Biochemist: Which surface of this bacterial hydrolase does our nanobody cover? I number each chain sequentially, without an antibody scheme.

Target: MIKTLLIDIGGVLLTNGWDRHERAKAIEHFGLEPEEFAMRHEMAFEEHEVGRITLDQYLDRAVFYKPRTFTCPEFKEFMFAQSAELPDMIAFIKELKAKHGLVVAAVSNEGRELQQFRIKKFKMEEYIDSFLISSFLFWRKPGETIFQIALDVTQSNPAETVFIDNLKLSVEVATTLGIHGVHHVDVASTRAKLAELGLSL

Starting nanobody: EVQLVESGGGVVQPGGSLRLSCAASGSINSINLSAWYRQAPGKQRELVALITSKGRIDSADSVKGRFTISRVNAKDTVYLQMNSLRPEDTALYYCYMIVKIGRRFRNYWGQGTLVTVSS

Computed backbone of the complex, before any changes:
Amino acid sequence: MIKTLLIDIGGVLLTNGWDRHERAKAIEHFGLEPEEFAMRHEMAFEEHEVGRITLDQYLDRAVFYKPRTFTCPEFKEFMFAQSAELPDMIAFIKELKAKHGLVVAAVSNEGRELQQFRIKKFKMEEYIDSFLISSFLFWRKPGETIFQIALDVTQSNPAETVFIDNLKLSVEVATTLGIHGVHHVDVASTRAKLAELGLSL
Amino acid sequence: EVQLVESGGGVVQPGGSLRLSCAASGSINSINLSAWYRQAPGKQRELVALITSKGRIDSADSVKGRFTISRVNAKDTVYLQMNSLRPEDTALYYCYMIVKIGRRFRNYWGQGTLVTVSS
Repeated sequence: MIKTLLIDIGGVLLTNGWDRHERAKAIEHFGLEPEEFAMRHEMAFEEHEVGRITLDQYLDRAVFYKPRTFTCPEFKEFMFAQSAELPDMIAFIKELKAKHGLVVAAVSNEGRELQQFRIKKFKMEEYIDSFLISSFLFWRKPGETIFQIALDVTQSNPAETVFIDNLKLSVEVATTLGIHGVHHVDVASTRAKLAELGLSL
Repeated sequence: EVQLVESGGGVVQPGGSLRLSCAASGSINSINLSAWYRQAPGKQRELVALITSKGRIDSADSVKGRFTISRVNAKDTVYLQMNSLRPEDTALYYCYMIVKIGRRFRNYWGQGTLVTVSS
């Protein structure tokens, strides 16, 4: 009965892209000003995440507001290096897709440049059919619109659609639209919840 | 092997109109989302308007009431009617589509078509 899987990327298939943990590593590595960086990040990041400003513009506001001993390319290299696969979940989704013939689409909040890098580096097009990215669409989770666009693009009925995300509010919003929400905690619990929906391996 | 070909750009006086078109070539099953983006010199690329396969339309606030996105499925073509053009609309305009080919959804960008609104 389920024909479509909508799935988050960060914290589900890959590590988070540029979340608190990744930023903390950058603060330590580059000697950033923790409180000022945090404030500037909060002021600028949503605009970057929905594609209104470039990564360079975001970094100009958040990091390069004063002279630095490191360059923007060096900072970006470190920033991008934080990304890694979560291989157990990736393997699970690949098997599930193959067994049940699912359409798989990513629904992700992420800046354009980092997400393009991650999709290419980790060859995510091998198992994800479509990428619905906040920075391309100008809409982000937990807003309803990105889910409605995802249903439109995949030509999916909400009742035949599952959404997997590690952020509870995004799962709740998808559920209000009639999508089967799965709050991802770990592979084992997600596998069990999907089996209850008829998606057993 | 799918290509998006934009046309309709050019030079126009303020207050004028242009109609951009973008045709998808190659074998496709459907166009599931079409959009126009633009990038002005020294600025970031921004969404201008999108239309989904179910007819959902969204537009940037700066162009609402002046620009209209539409499509003709029989021609695999999306249009942007631009009226009441202003100098700040000067930009390279890019077509973007999500299309279905067999079982897969693929994203394509056009090369861009230049619109110049000279005062």

Structural biologist: Mainly the target's helix from T145 to T154, the neighbouring F136, F138 and W139, and a strand edge beside D129. All structures and outcomes here are computed, not measured.

Biochemist: Take the nanobody mutations K54→R and R104→K. K54 forms a salt bridge with target D152, and R104 hydrogen-bonds to target E125's backbone.

Structural biologist: Predicted affinity rises, and this mutant becomes the parent. K104 keeps the old contacts. R54 keeps the salt bridge and adds hydrogen bonds to the backbone of target L151 and S156, probably because arginine offers more donors.

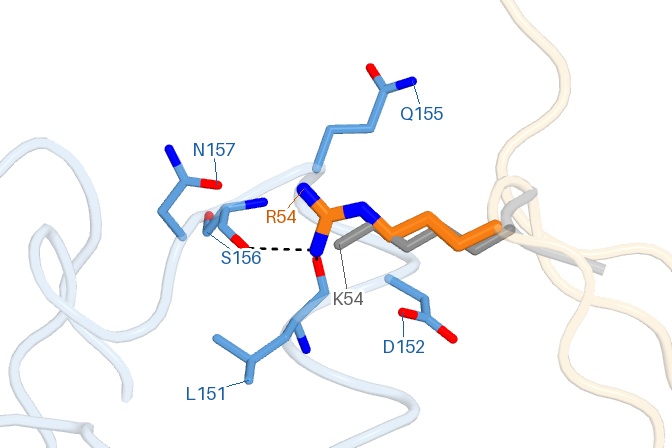
K54→R near target L151, D152 and S156, with the old side chain gray, the new orange and the target blue. The close-ups each come from a single predicted structure, whose polar contacts are dashed; some don't hold up in repeat predictions, and the text doesn't count them.

Biochemist: What about L50→F, T52→V and R103→N? L50 grazes target I149, T52 hydrogen-bonds to target D152, and R103 brushes target G101 and D129.

Structural biologist: That ranks far worse. F50 finds no steady partner, N103 only skims D129, and V52 lacks the hydroxyl to bond with D152, a plausible part of the cost.

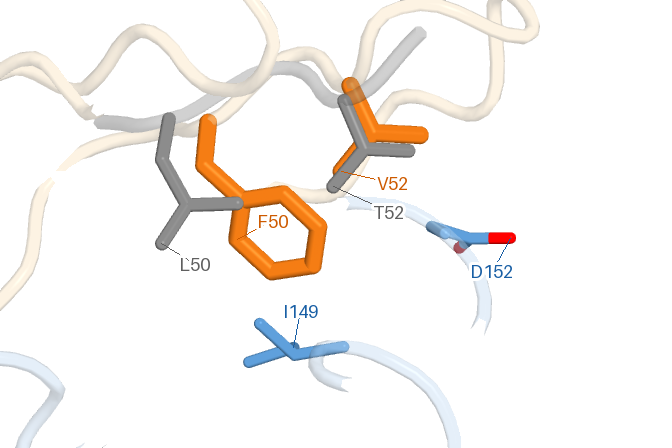
T52→V and L50→F beside target I149 and D152.

Biochemist: And R54→G, R56→D and I98→N? R54 pairs with target D152, R56 bonds to target T145 and Q148, and I98 rests on target V153.

Structural biologist: By the model, it is far less likely to bind. No reliable pose emerges, though trading two positive charges for a negative one near D152 looks unfavorable.

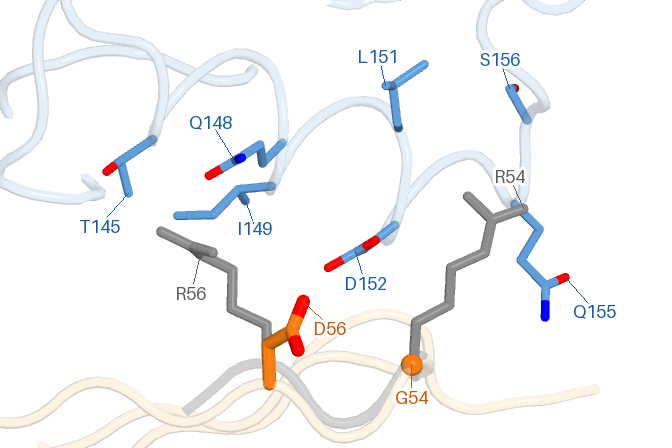
R54→G and R56→D overlaid on the parent's pose, near target T145, Q148 and D152.

Biochemist: Suppose we combine D58→T and K104→R. D58 lies against target W139, and K104 bonds to target E125's backbone.

Structural biologist: Computed binding holds level, so the parent stays. T58 still meets W139, while R104 only grazes E125. That hints that the earlier gain comes from R54.

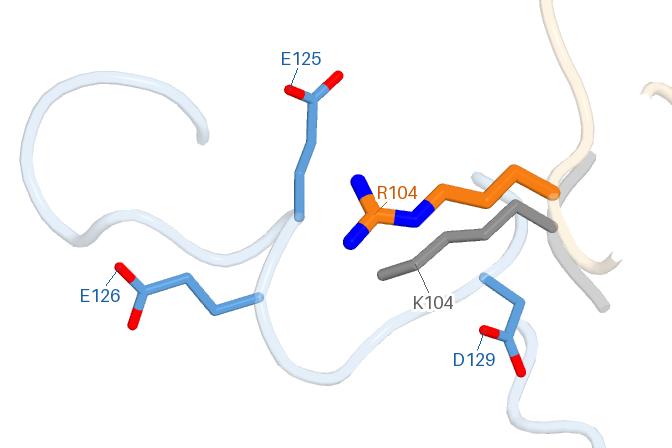
K104→R near target E125, E126 and D129.

Biochemist: How about R103→G, K104→S and F105→Y? The first two reach toward target D129 and E125. F105 pairs backbones with D129 and covers target S130, V153 and T154.

Structural biologist: Predicted affinity falls. G103 and S104 make no steady contact, and Y105 touches D129 and V153 without the backbone bond. Removing positive charge beside an acidic patch may contribute.

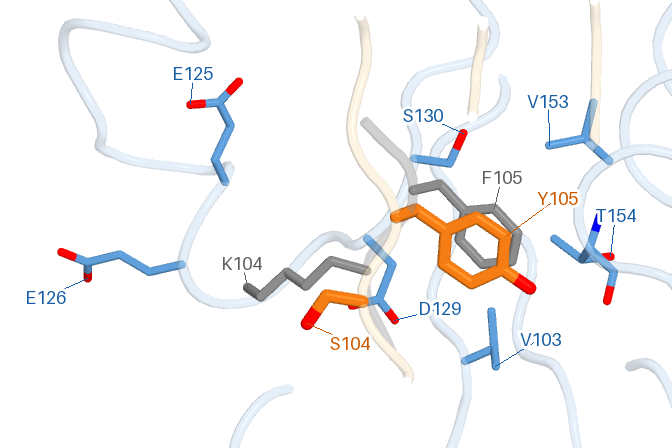
F105→Y and K104→S near target E125, D129 and V153.

Biochemist: Consider R54→V with R56→Y. Those arginines bond around target D152 and Q148, respectively.

Structural biologist: Computed binding drops sharply. V54 touches D152 and Y56 touches target T145, but the salt bridge and their hydrogen bonds vanish. Packing alone seems a poor substitute here.

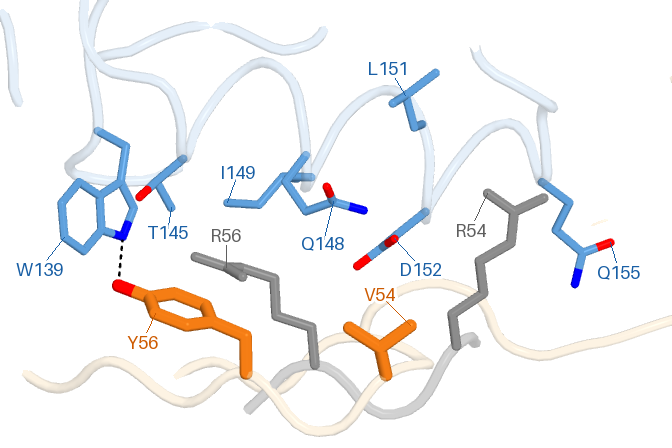
R54→V and R56→Y near target T145, Q148 and D152.

Biochemist: What of S53→H, R103→L and F105→L? S53 bonds to target D152's backbone, R103 skims target D129, and F105 spans D129 to target V153.

Structural biologist: The mutant ranks much worse. H53 switches to target Q155, L103 has no stable contact, and L105 loses V153, T154 and the backbone bond to D129. Several anchors apparently loosen together.

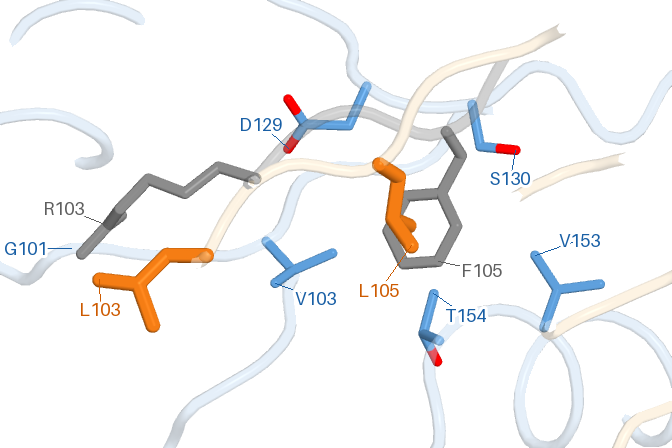
F105→L and R103→L near target G101, D129 and V153.

Biochemist: And D58→F alone, where aspartate lies against target W139?

Structural biologist: It is more likely to bind, by the model, and becomes the parent. F58 contacts target W139, T145 and I149. A ring probably suits this largely nonpolar patch better than a charge, even though nanobody R56 loses its bond to target Q148.

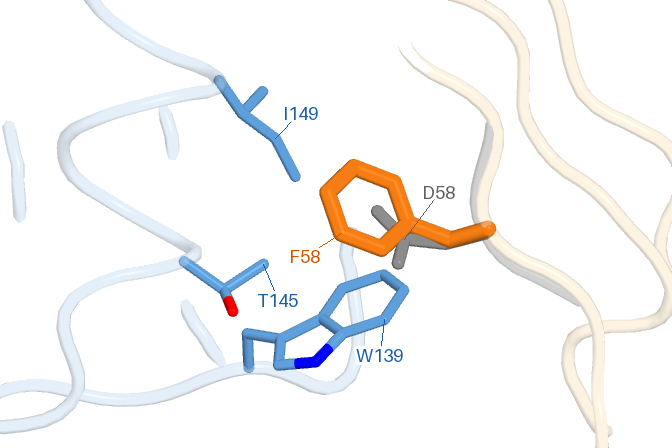
D58→F beside target W139, T145 and I149.

Biochemist: Now R54→Y, F58→Y and I98→K. The old residues contact target D152, W139 and V153, respectively.

Structural biologist: Predicted affinity falls steeply, with no trustworthy pose. Losing the salt bridge or putting a charge against V153 could each be responsible.

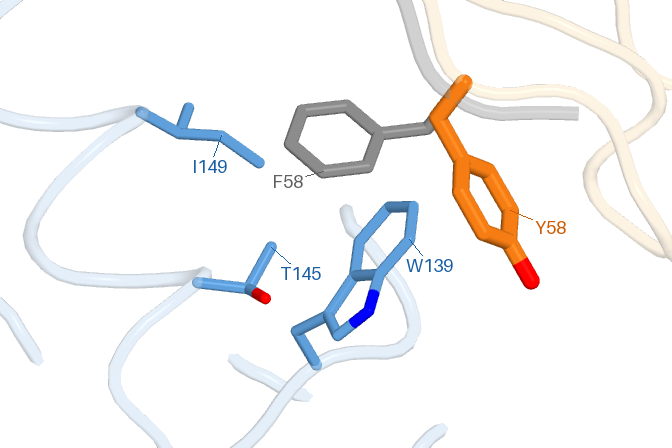
F58→Y overlaid on the parent's pose, near target W139, T145 and I149.

Biochemist: Take L33→H, F105→Y and R106→K. L33 and F105 both touch target V153, F105 also pairs with target D129, and R106 has no steady partner.

Structural biologist: Computed binding goes up, giving a new parent. H33 settles against target L137 and I149, Y105 keeps the backbone pairing, and K106 grazes target E125. Nanobody Y96 also gains L137, so better coverage there may help.

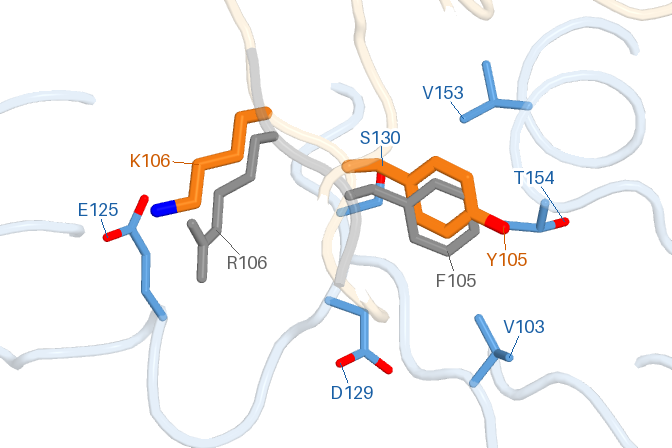
F105→Y and R106→K near target E125, D129 and V153.

Biochemist: What about N32→Y with Y96→V? N32 bonds to target V153's backbone, and Y96 covers target F136 and L137.

Structural biologist: The model finds it much less likely to bind and cannot place it confidently. Tyrosine may crowd the helix end, while valine may leave the hydrophobic pair exposed.

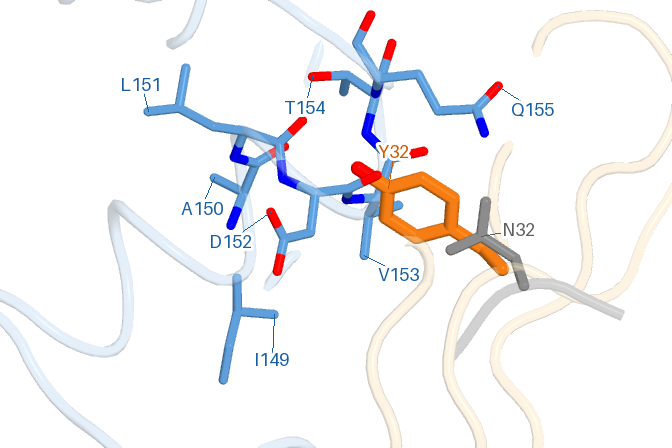
N32→Y overlaid on the parent's pose, near target D152, V153 and T154.

Biochemist: And Y105→F by itself? The tyrosine pairs with target D129 and touches target S130 and V153.

Structural biologist: It ranks about the same, and we keep tyrosine. The contacts are unchanged, so the hydroxyl seems dispensable, and the parent's gain probably comes from H33, K106 or both.

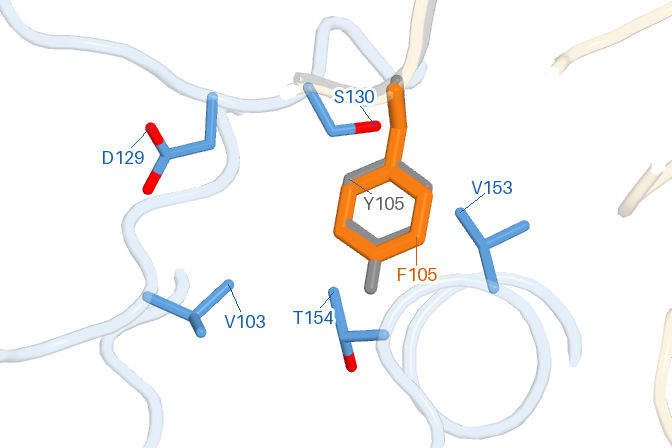
Y105→F near target D129, S130 and V153.

Biochemist: Consider R54→L and Y96→T. R54 bonds around target D152, and Y96 lies on target F136 and L137.

Structural biologist: Computed binding goes far down, leaving no dependable pose. Leucine cannot form a salt bridge and threonine offers little surface, so either could matter.

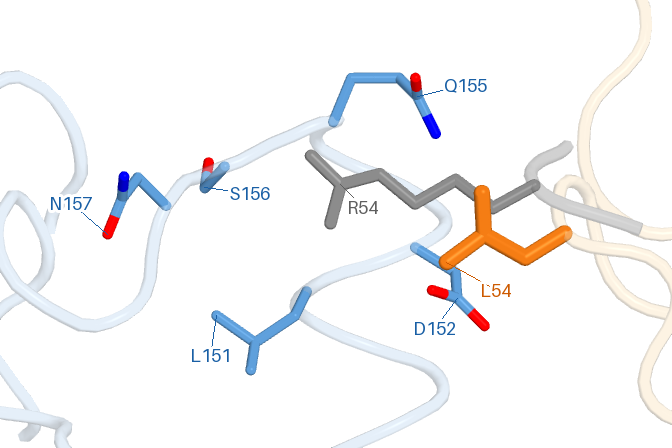
R54→L near target L151, D152 and Q155.

Biochemist: How does F58→Y fare alone? The ring currently touches target W139 and T145.

Structural biologist: Predicted affinity is essentially unchanged, so phenylalanine stays. Y58 keeps both contacts and adds a hydrogen bond to target Q148, without evident benefit. The earlier loss involving Y58 therefore points toward R54→Y or I98→K.

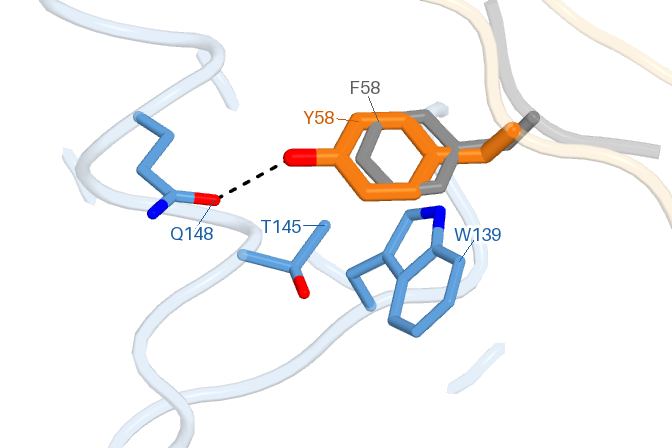
F58→Y beside target W139, T145 and Q148.

Biochemist: What about F58→D, Y96→V and N107→L? F58 touches target W139, the other two touch target F136, and N107 also bonds to target F131's backbone.

Structural biologist: That ranks far worse, and its placement is uncertain. Two rings and a polar side chain go at once, plausibly undermining the hold on the aromatic patch.

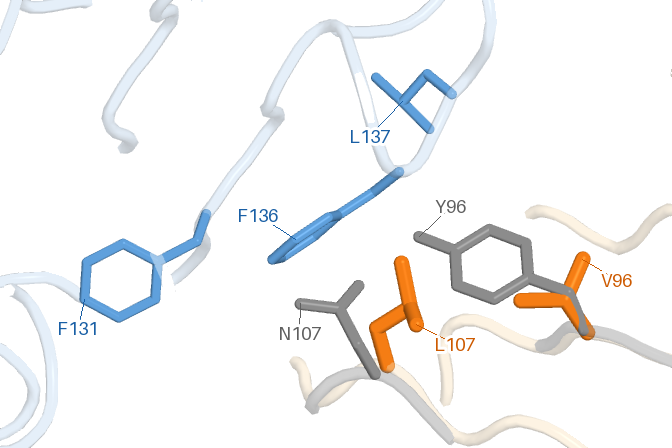
N107→L and Y96→V overlaid on the parent's pose, near target F131, F136 and L137.

Biochemist: And S53→A, where serine bonds to target D152's backbone?

Structural biologist: Computed binding hardly moves, and the parent stands. A53 only brushes D152 and target Q155, so that hydrogen bond appears to contribute little.

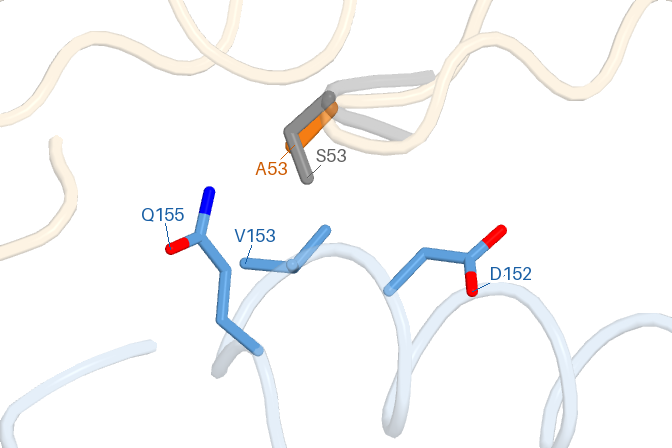
S53→A near target D152, V153 and Q155.

Biochemist: Suppose we pair T52→G with R54→N. Both old side chains engage target D152.

Structural biologist: Predicted affinity plunges, and no convincing pose appears. The likely cause is stripping D152 of a hydroxyl and a positive partner together.

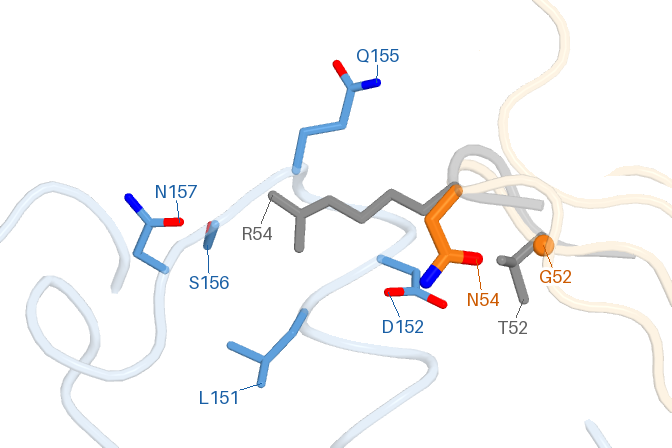
R54→N and T52→G overlaid on the parent's pose, near target D152, Q155 and S156.

Biochemist: How about R54→N, F58→L and Y105→L? These sit on target D152, W139 and V153, respectively.

Structural biologist: By the model, binding is far less likely. N54 hydrogen-bonds to D152 but lacks the salt bridge and backbone bonds. L58 keeps W139 but loses target T145, while L105 retains its contacts. I suspect position 54 most, though it isn't isolated.

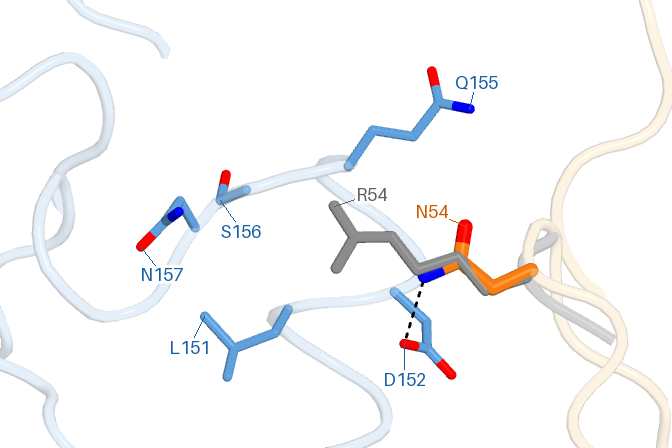
R54→N near target L151, D152 and S156.

Biochemist: Which design comes out best overall?

Structural biologist: The parent carrying L33→H, K54→R, D58→F, R104→K, F105→Y and R106→K. It ranks far better than the start, with a confidently predicted interface.

Its sequence: EVQLVESGGGVVQPGGSLRLSCAASGSINSINHSAWYRQAPGKQRELVALITSRGRIFSADSVKGRFTISRVNAKDTVYLQMNSLRPEDTALYYCYMIVKIGRKYKNYWGQGTLVTVSS

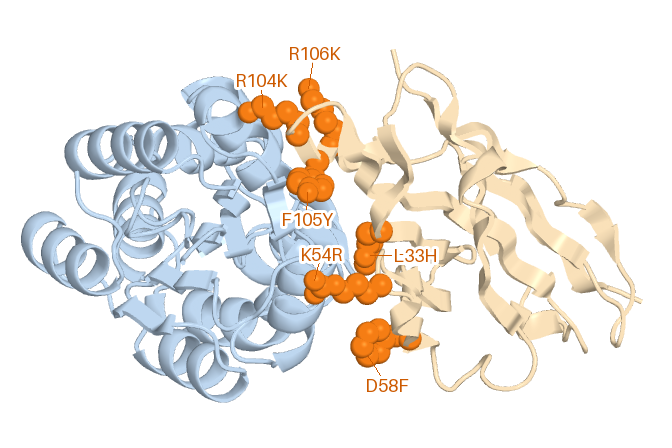
The final complex, with the target pale blue, the nanobody pale orange and side chains that differ from the start as orange spheres.

Biochemist: So what does this target want from a binder?

Structural biologist: The predictions favor surrounding target D152 with positive charges and hydrogen-bond donors, from nanobody R54, R56 and T52. They favor phenylalanine or tyrosine at nanobody 58 against target W139, and at 105 against target V153, with backbone pairing to target D129. Nanobody H33 and Y96 cover target L137, N32 and I98 flank V153, and N107 bonds to target F131. Nanobody 53 tolerates alanine, and 104 takes lysine or arginine.

They argue against an uncharged residue at nanobody 54, shrinking Y96, replacing I98 with a polar residue, or stripping positive charge from 103 and 104. Those warnings all come from combined mutations, so each one's individual cost remains uncertain.